# Editing a minibinder against TonB

The binder covers a surface of the energy transducer TonB, from an Acidobacteriota bacterium, that is made of two largely nonpolar helical patches and a strand at the end of the chain.

Target sequence: MKWHQESNTLSVVKFIAPLYPPIAAAARIEGNVIVELVIDSEGKVNSGSAVEGPILLRKASEEAAMRWEFSKSPRQVKERKSRLTFRYILIQPNSGKQDVKPVFKAPSLVEIRYALQEVQI

Starting binder, a 64-residue minibinder: QNRISAKDKLKELKRAMIELPKYYIKLRKESPKQEKELRKVVRIARRNLMKQREEVLKLIAAAQ

A model of the two together, with the target as the first chain:
Amino acid sequence: MKWHQESNTLSVVKFIAPLYPPIAAAARIEGNVIVELVIDSEGKVNSGSAVEGPILLRKASEEAAMRWEFSKSPRQVKERKSRLTFRYILIQPNSGKQDVKPVFKAPSLVEIRYALQEVQI
Amino acid sequence: QNRISAKDKLKELKRAMIELPKYYIKLRKESPKQEKELRKVVRIARRNLMKQREEVLKLIAAAQ
Repeated sequence: MKWHQESNTLSVVKFIAPLYPPIAAAARIEGNVIVELVIDSEGKVNSGSAVEGPILLRKASEEAAMRWEFSKSPRQVKERKSRLTFRYILIQPNSGKQDVKPVFKAPSLVEIRYALQEVQI
Repeated sequence: QNRISAKDKLKELKRAMIELPKYYIKLRKESPKQEKELRKVVRIARRNLMKQREEVLKLIAAAQ
């Protein structure tokens, strides 16, 4: 019966938020990109492939995901799979939201924010 | 204060409209089996850019 420490469960050790792709931000493209990862026993990402999400956001998400680091496998499992969600959000200038920095939302979501500019005449 | 002049915004939108078809060609080469979805997203992106341009032009006209 399994009180096993979840020692085979992947924990994020280091995350990287991609830059919001400029063409996507300019075109007001938002959305969630889901990236499937293959992670080795040392916590290194060996591959990352976007399986869902807007195409204009996928490449940035995959490149960032390859730079993430995960916990080591205490059982030395050579191939572990996980999914990351990259949520891209545009922040309106008058929204009252003050935090435009990327936000990590455990266990496997990072929110990438882009502050839209107020147009002045 | 995250502000941009209307003139600079129009320049930004024009640049994005020029770059969008270049980006489409690049992505089509990288992901040829997803061409249909890519065309849909690029069409939406172009429409959004044009809509933003029209809104900025309205702001300029209203200020005169």

One patch holds target I23, A26 and A27, followed by R28 and I29 in a loop. The other holds target I55 and L56, beside the positively charged R58 and K59. The binder lays two helices over these patches and pairs its short N-terminal strand with target E118 to Q120.

All structures and changes in binding here are computed, not measured. Each mutant is made from the working design, the best so far, and its edits are discarded unless it improves on that design.

## N2Q/R3Q

Binder N2 touches target Q117 and hydrogen-bonds to the backbones of A115 and E118, while binder R3 rests on target Q120. Modeling suggests that with N2Q/R3Q the binder retains its affinity. Q2 keeps only the backbone bond to E118, and Q3 still meets Q120. Strand pairing runs through the main chain, which probably explains the tolerance.

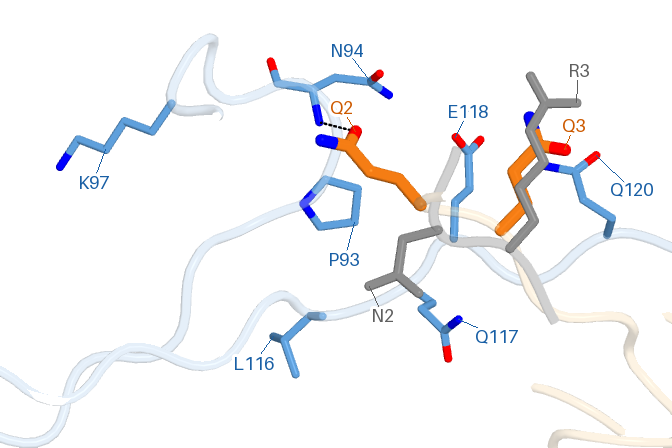
N2Q/R3Q near target Q117, E118 and Q120, with old side chains in gray, new ones in orange and target residues in blue. The close-ups each come from a single predicted structure, whose polar contacts are dashed; the text follows the consensus of the predictions, so the two can differ.

## L20P/Q34M

Binder L20, in the first helix, lies against target I23, and Q34, in the loop, grazes target I55 and R58. When you put in L20P/Q34M, predicted affinity falls. P20 still reaches I23 and M34 grazes I55, while a salt bridge from binder E30 to target K59 appears and that from binder E37 to target R58 goes. Proline lacks the amide hydrogen a helix needs, making it the likelier cause, though neither edit is tested alone.

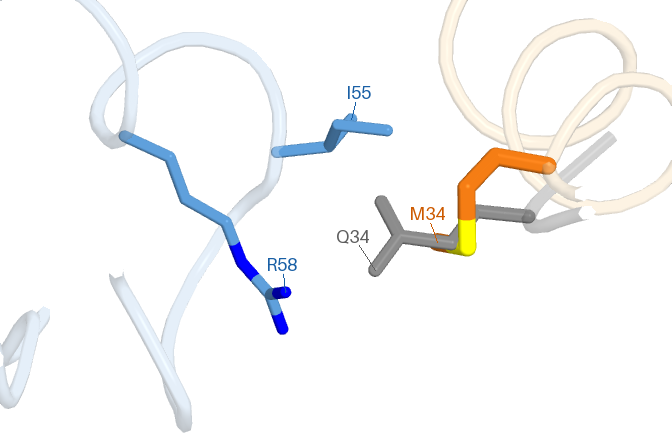
Q34M beside target I55 and R58.

## R3Y/Q34T/L49F

Binder R3 meets target Q120, Q34 brushes I55 and R58, and L49, in the second helix, covers A26 and A27. The modeled complex suggests that R3Y/Q34T/L49F leaves binding about the same. Y3 adds target E118, F49 adds I23, and T34 only skims I55. The aromatic rings touch more of the target without evident benefit.

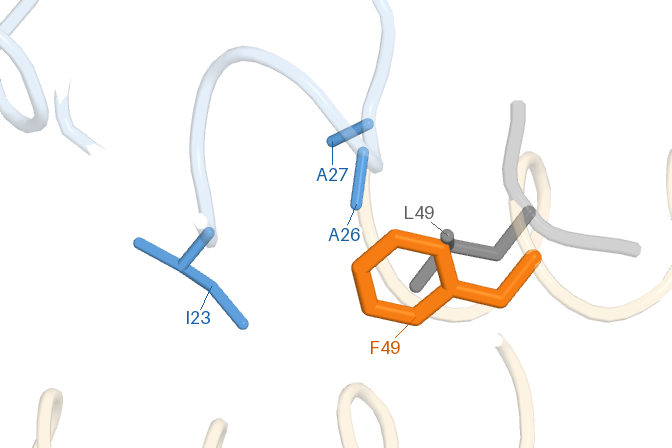
L49F beside target I23, A26 and A27.

## N2K/V41D/L49F

Binder N2 contacts target A115, Q117 and E118, V41 sits against L56, and L49 covers A26 and A27. Compared with the working design, the binder carrying N2K/V41D/L49F shows a large predicted gain in affinity and becomes the new working design.

K2 keeps only the backbone bond to E118, and F49 again reaches I23. D41 lies against target I55 and hydrogen-bonds to its backbone. Backbone amides at the start of a helix, where I55 sits, often lack partners, and aspartate is well suited to cap them. That is a plausible source of the gain, although V41D is not isolated.

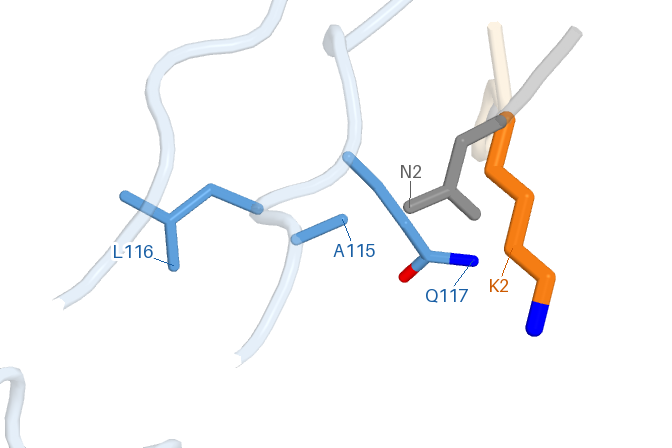
N2K beside target A115, L116 and Q117.

## K2N/Y23E

Binder K2 pairs with the backbone of target E118, and Y23 spans target I23 and L56. With K2N/Y23E, predicted binding is flat. N2 regains Q117, while E23 makes only glancing contact with I23 and L56. Unless the edits offset each other, neither the lysine nor the tyrosine ring seems essential.

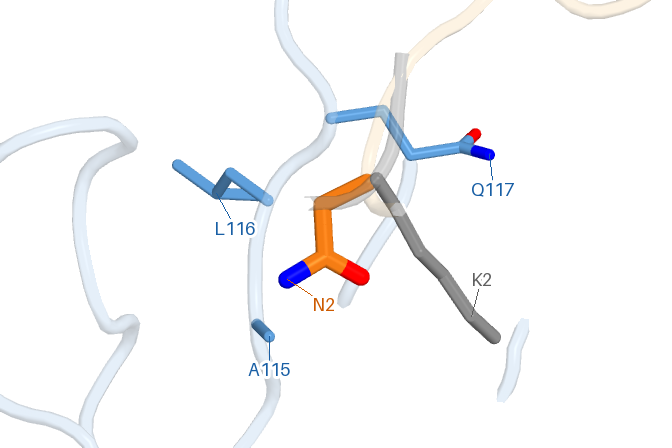
K2N beside target A115, L116 and Q117.

## A16G/L20M

In the working design, binder A16 lightly touches target I23 and A26, and L20 just reaches I23. Modeling suggests that affinity is retained with A16G/L20M. G16 loses contact, while the flexible M20 settles against I23 and L56. Binder N48 no longer rests on target A27, nor F49 on I23, so gains and losses may cancel.

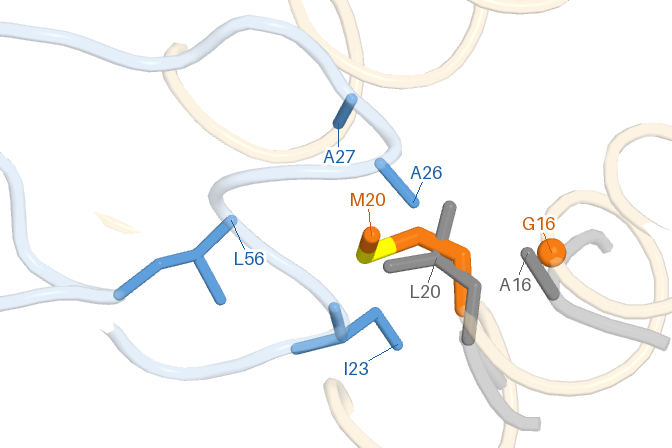
L20M and A16G near target I23, A26, A27 and L56.

## E12V/F49Y

Binder E12 skims target A26 and Q117, and F49 covers I23, A26 and A27. When you introduce E12V/F49Y, predicted affinity holds. V12 makes no lasting contact. Y49 stays on the alanines and exchanges nonpolar contact with I23 for a hydrogen bond to its backbone, apparently an even trade.

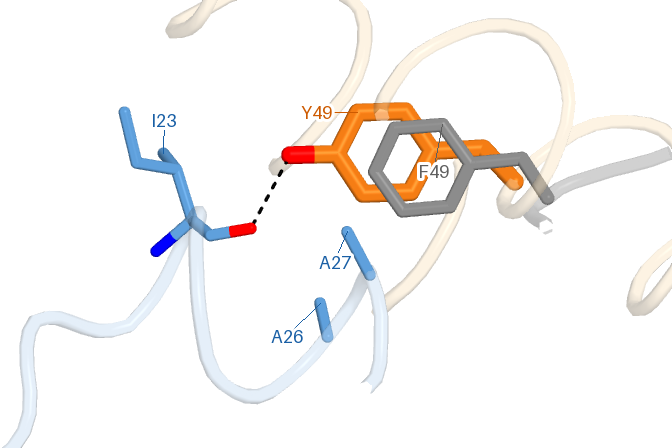
F49Y beside target I23, A26 and A27.

## A6Y/Q34V

Binder A6 forms a backbone hydrogen bond with target Q120, and Q34 now rests on I55. The modeled complex suggests that A6Y/Q34V makes little difference to binding. Y6 keeps the bond and adds target I121, and V34 stays on I55. Contact with the target's last residue may be too exposed to add much.

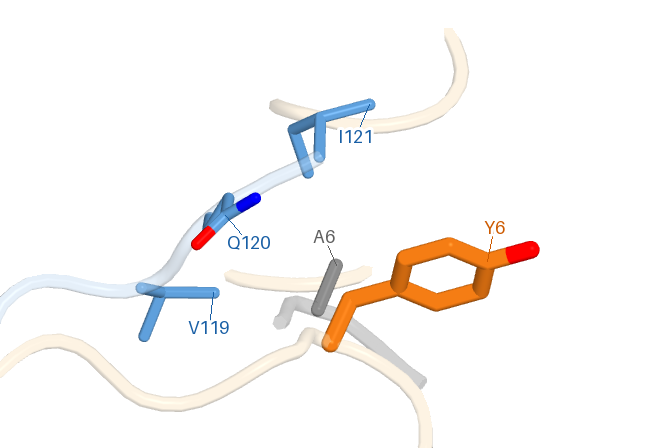
A6Y beside target V119, Q120 and I121.

## I4W/L20W

Binder I4 fits against target Q117 and V119 while its backbone pairs with E118 and Q120. Binder L20 grazes target I23. Relative to the working design, I4W/L20W shows a large loss of predicted affinity.

W4 touches and hydrogen-bonds to Q117 and keeps the Q120 pairing, but loses V119 and E118. Binder K2 also loses its bond to E118. W20 spreads over target I23, A27 and L56, as binder F49 leaves I23 and binder I44 meets target I29. The bulky W4 probably disrupts the strand pairing, though W20 may share the blame.

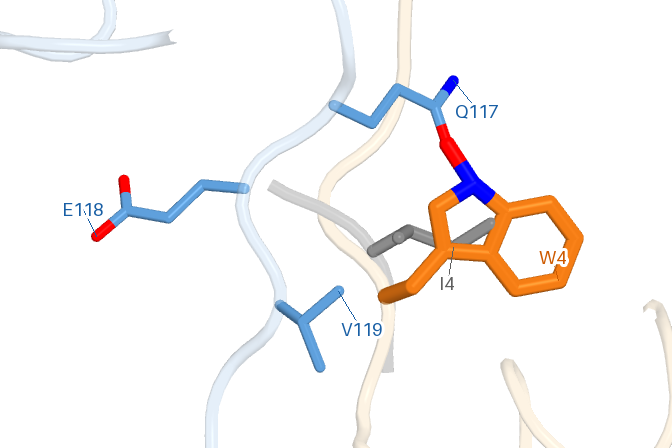
I4W beside target Q117, E118 and V119.

## I4Y/N48F/F49V

Binder I4 lies along target Q117 to Q120, N48 touches A27 and hydrogen-bonds to its backbone, and F49 covers I23, A26 and A27. With I4Y/N48F/F49V, predicted binding is sharply down. The mutant cannot be placed reliably, so its contacts are unknown. Crowding the strand, removing the N48 side-chain amide and shrinking residue 49 could each contribute.

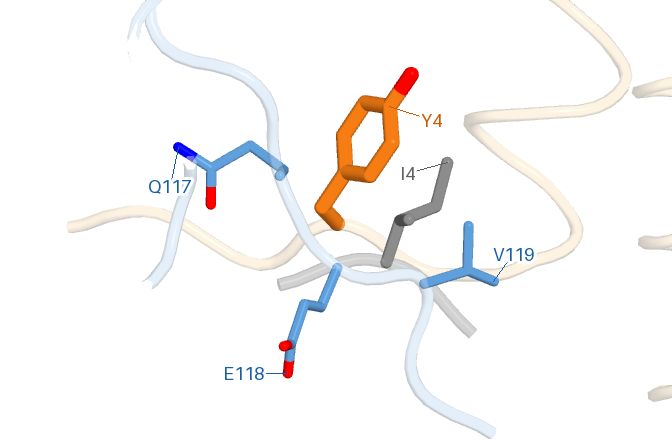
I4Y beside target Q117, E118 and V119.

## E12L/A45K/Q52A

Binder E12 brushes target A26 and Q117, and A45 lies just within reach of A27, I29 and L56. Binder Q52 hydrogen-bonds to the backbone of A26 and leans on target R28. Modeling suggests that with E12L/A45K/Q52A the binder loses much of its affinity. Again there is no trustworthy pose to read. Lysine may be too long and too charged for the nonpolar space at 45, and alanine cannot supply the Q52 hydrogen bond.

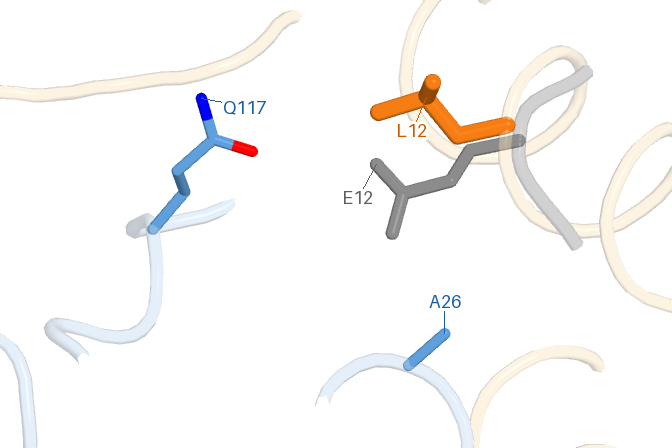
E12L near target A26 and Q117, with the mutant laid onto the earlier design's pose.

## R43A/F49L

Binder R43 has no persistent target contact, and F49 covers target I23, A26 and A27. When you put in R43A/F49L, predicted affinity rises, and this mutant becomes the working design.

A43 makes no contact either. L49, the original residue, covers just the alanines, and binder A45 now settles against target I29. Leucine may let the helix seat more closely, or alanine may stabilize it, but the contacts cannot separate the two. The result also argues against F49 as the source of the earlier gain.

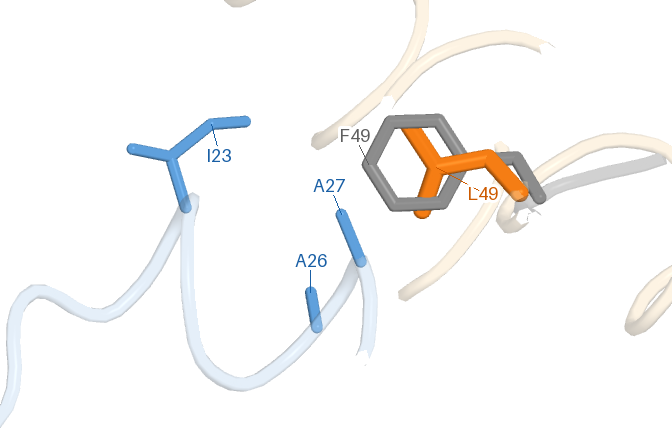
F49L beside target I23, A26 and A27.

## K2R/Q34L

Binder K2 pairs with target E118, and Q34 rests on I55. The modeled complex suggests that K2R/Q34L leaves binding essentially unchanged. R2 keeps the pairing and adds A115 and Q117, but binder Q1 loses a backbone hydrogen bond to Q117, and L34 only grazes I55 and R58. These look like minor exchanges at the rim of the interface.

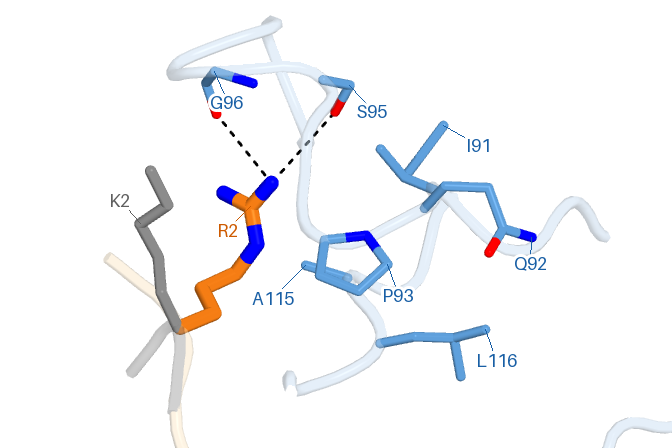
K2R near target P93, A115 and L116.

## K2R/E12Q

Binder K2 bonds to the backbone of target E118, and E12 skims A26 and Q117. Against the working design, K2R/E12Q shows no appreciable change in predicted affinity. R2 keeps the bond, Q12 brushes only Q117, and binder Q34 slips off target I55. The charge at 12 seems dispensable.

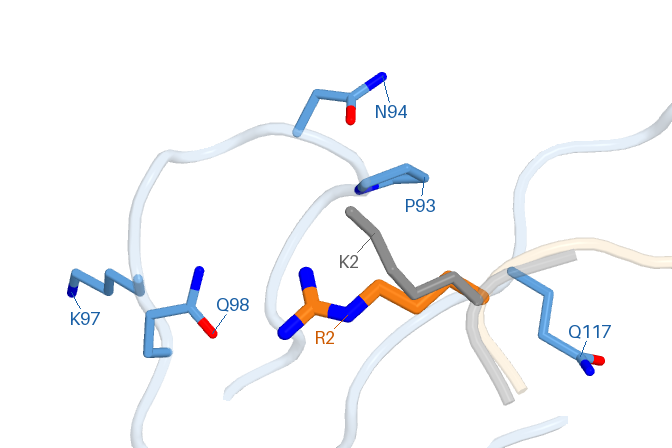
K2R near target P93, N94, K97 and Q117.

## K2S/A6T/E12L

Binder K2 and A6 pair with target E118 and Q120 respectively, and E12 lightly touches A26 and Q117. With K2S/A6T/E12L, predicted binding is level. The pairing survives, T6 adds target I121, L12 grazes A26, and binder Q1 loses its bond to Q117. Since E12L is tolerated here, A45K or Q52A more likely caused the loss with E12L/A45K/Q52A.

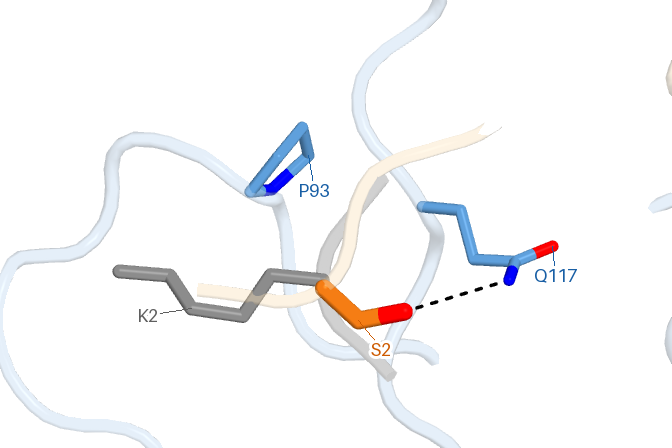
K2S near target P93 and Q117.

## I4L/S5E/I60V

Binder I4 contacts target Q117 to Q120, S5 grazes V119 and Q120, and I60 just reaches I121. Modeling suggests that the binder loses affinity with I4L/S5E/I60V. L4 holds no stable contact, and binder Q1 loses its bond to Q117. E5 and V60 still brush Q120 and I121 respectively.

Leucine is the same size as isoleucine but lacks the beta branch that favors strands. Every replacement of I4 accompanies a predicted loss, which suggests that its shape matters, though each comes with other edits.

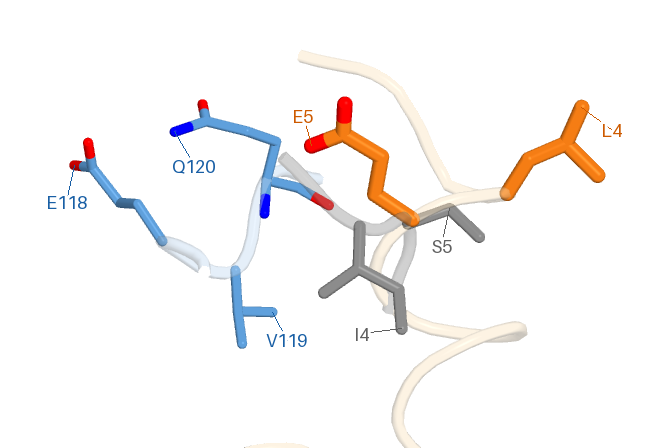
I4L/S5E beside target E118, V119 and Q120, with the old binder laid onto the new pose.

## L13M/Q34R

Binder L13 skims target A26, and Q34 rests on I55. When you introduce L13M/Q34R, predicted affinity falls. M13 loses contact, and R34 leaves I55 and sits near target R58. Repulsion between the arginines is a likely cause, even though binder K9 is no longer close to the like-charged target R28. L13M may also contribute.

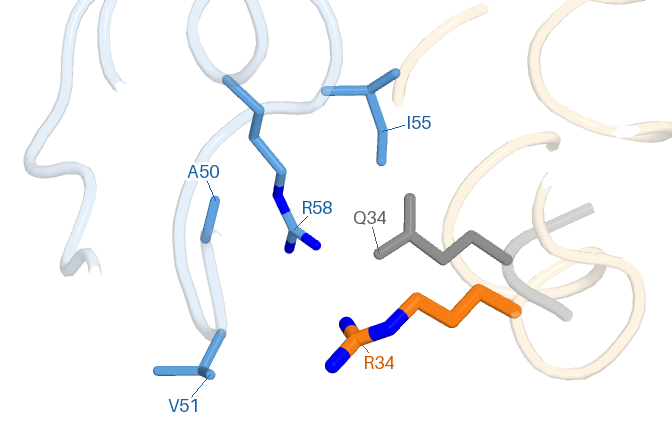
Q34R near target I55 and R58.

## K2R/K14R

Binder K2 pairs with target E118, while K14 makes no regular contact with the target. The modeled complex suggests that K2R/K14R binds about as well as the working design. R2 keeps the pairing and touches Q117, binder Q1 loses its bond to Q117, and R14 stays clear of the target. Both edits preserve charge, so little change is unsurprising.

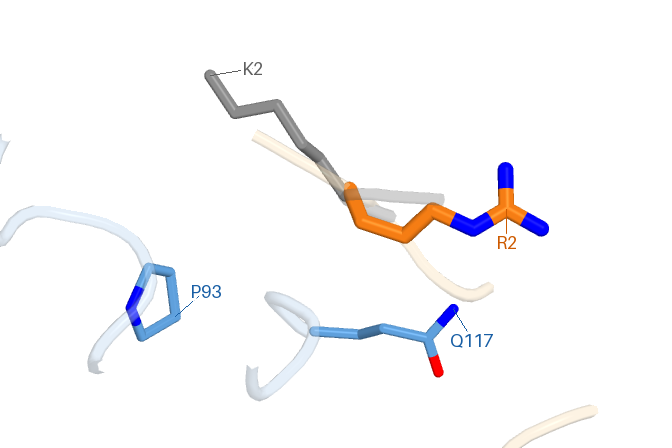
K2R near target P93 and Q117.

## The resulting design

The best design is the working design left by R43A/F49L. It differs from the start by N2K/V41D/R43A and is predicted to bind far better, with a confidently modeled interface.

Final sequence: QKRISAKDKLKELKRAMIELPKYYIKLRKESPKQEKELRKDVAIARRNLMKQREEVLKLIAAAQ

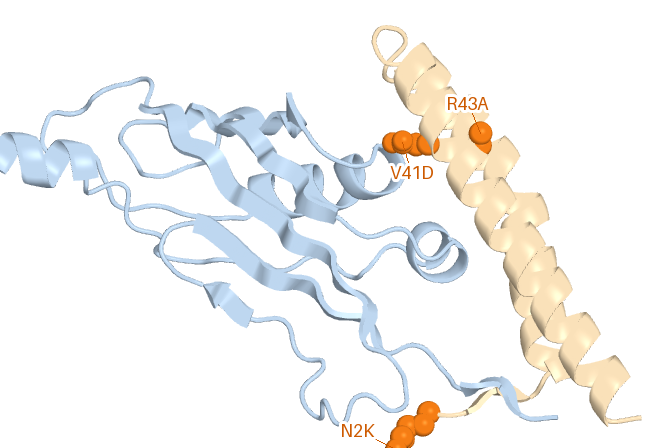
The whole final complex, with the target in pale blue, the binder in pale orange and side chains that differ from the start as orange spheres.

## What this target wants from a binder

Along target E118 to Q120, the predictions favor intact backbone pairing from binder positions 2, 4 and 6, with isoleucine at 4 against Q117 and V119. Side chains at 2, 3 and 6 can vary.

At target I55, they favor aspartate at binder 41 to bond with the backbone, with E37 and L38 alongside. In the final model, binder E37 and E30 form salt bridges with target R58 and K59, and position 34 appears to tolerate several uncharged residues.

Over target I23 to I29, they favor leucine or methionine at binder 20, a small residue at 45 and leucine at 49, where aromatic rings bring no clear benefit. Binder N48 and Q52 supply side-chain amides that bond to the backbones of target A27 and A26. Alanine at 43 is part of the best design without touching the target.

The predictions argue against aromatics or leucine at 4, proline or tryptophan at 20, positive charge at 34 or 45, and removing the amides at 48 and 52. Because every mutant combines edits, each of these preferences remains an inference.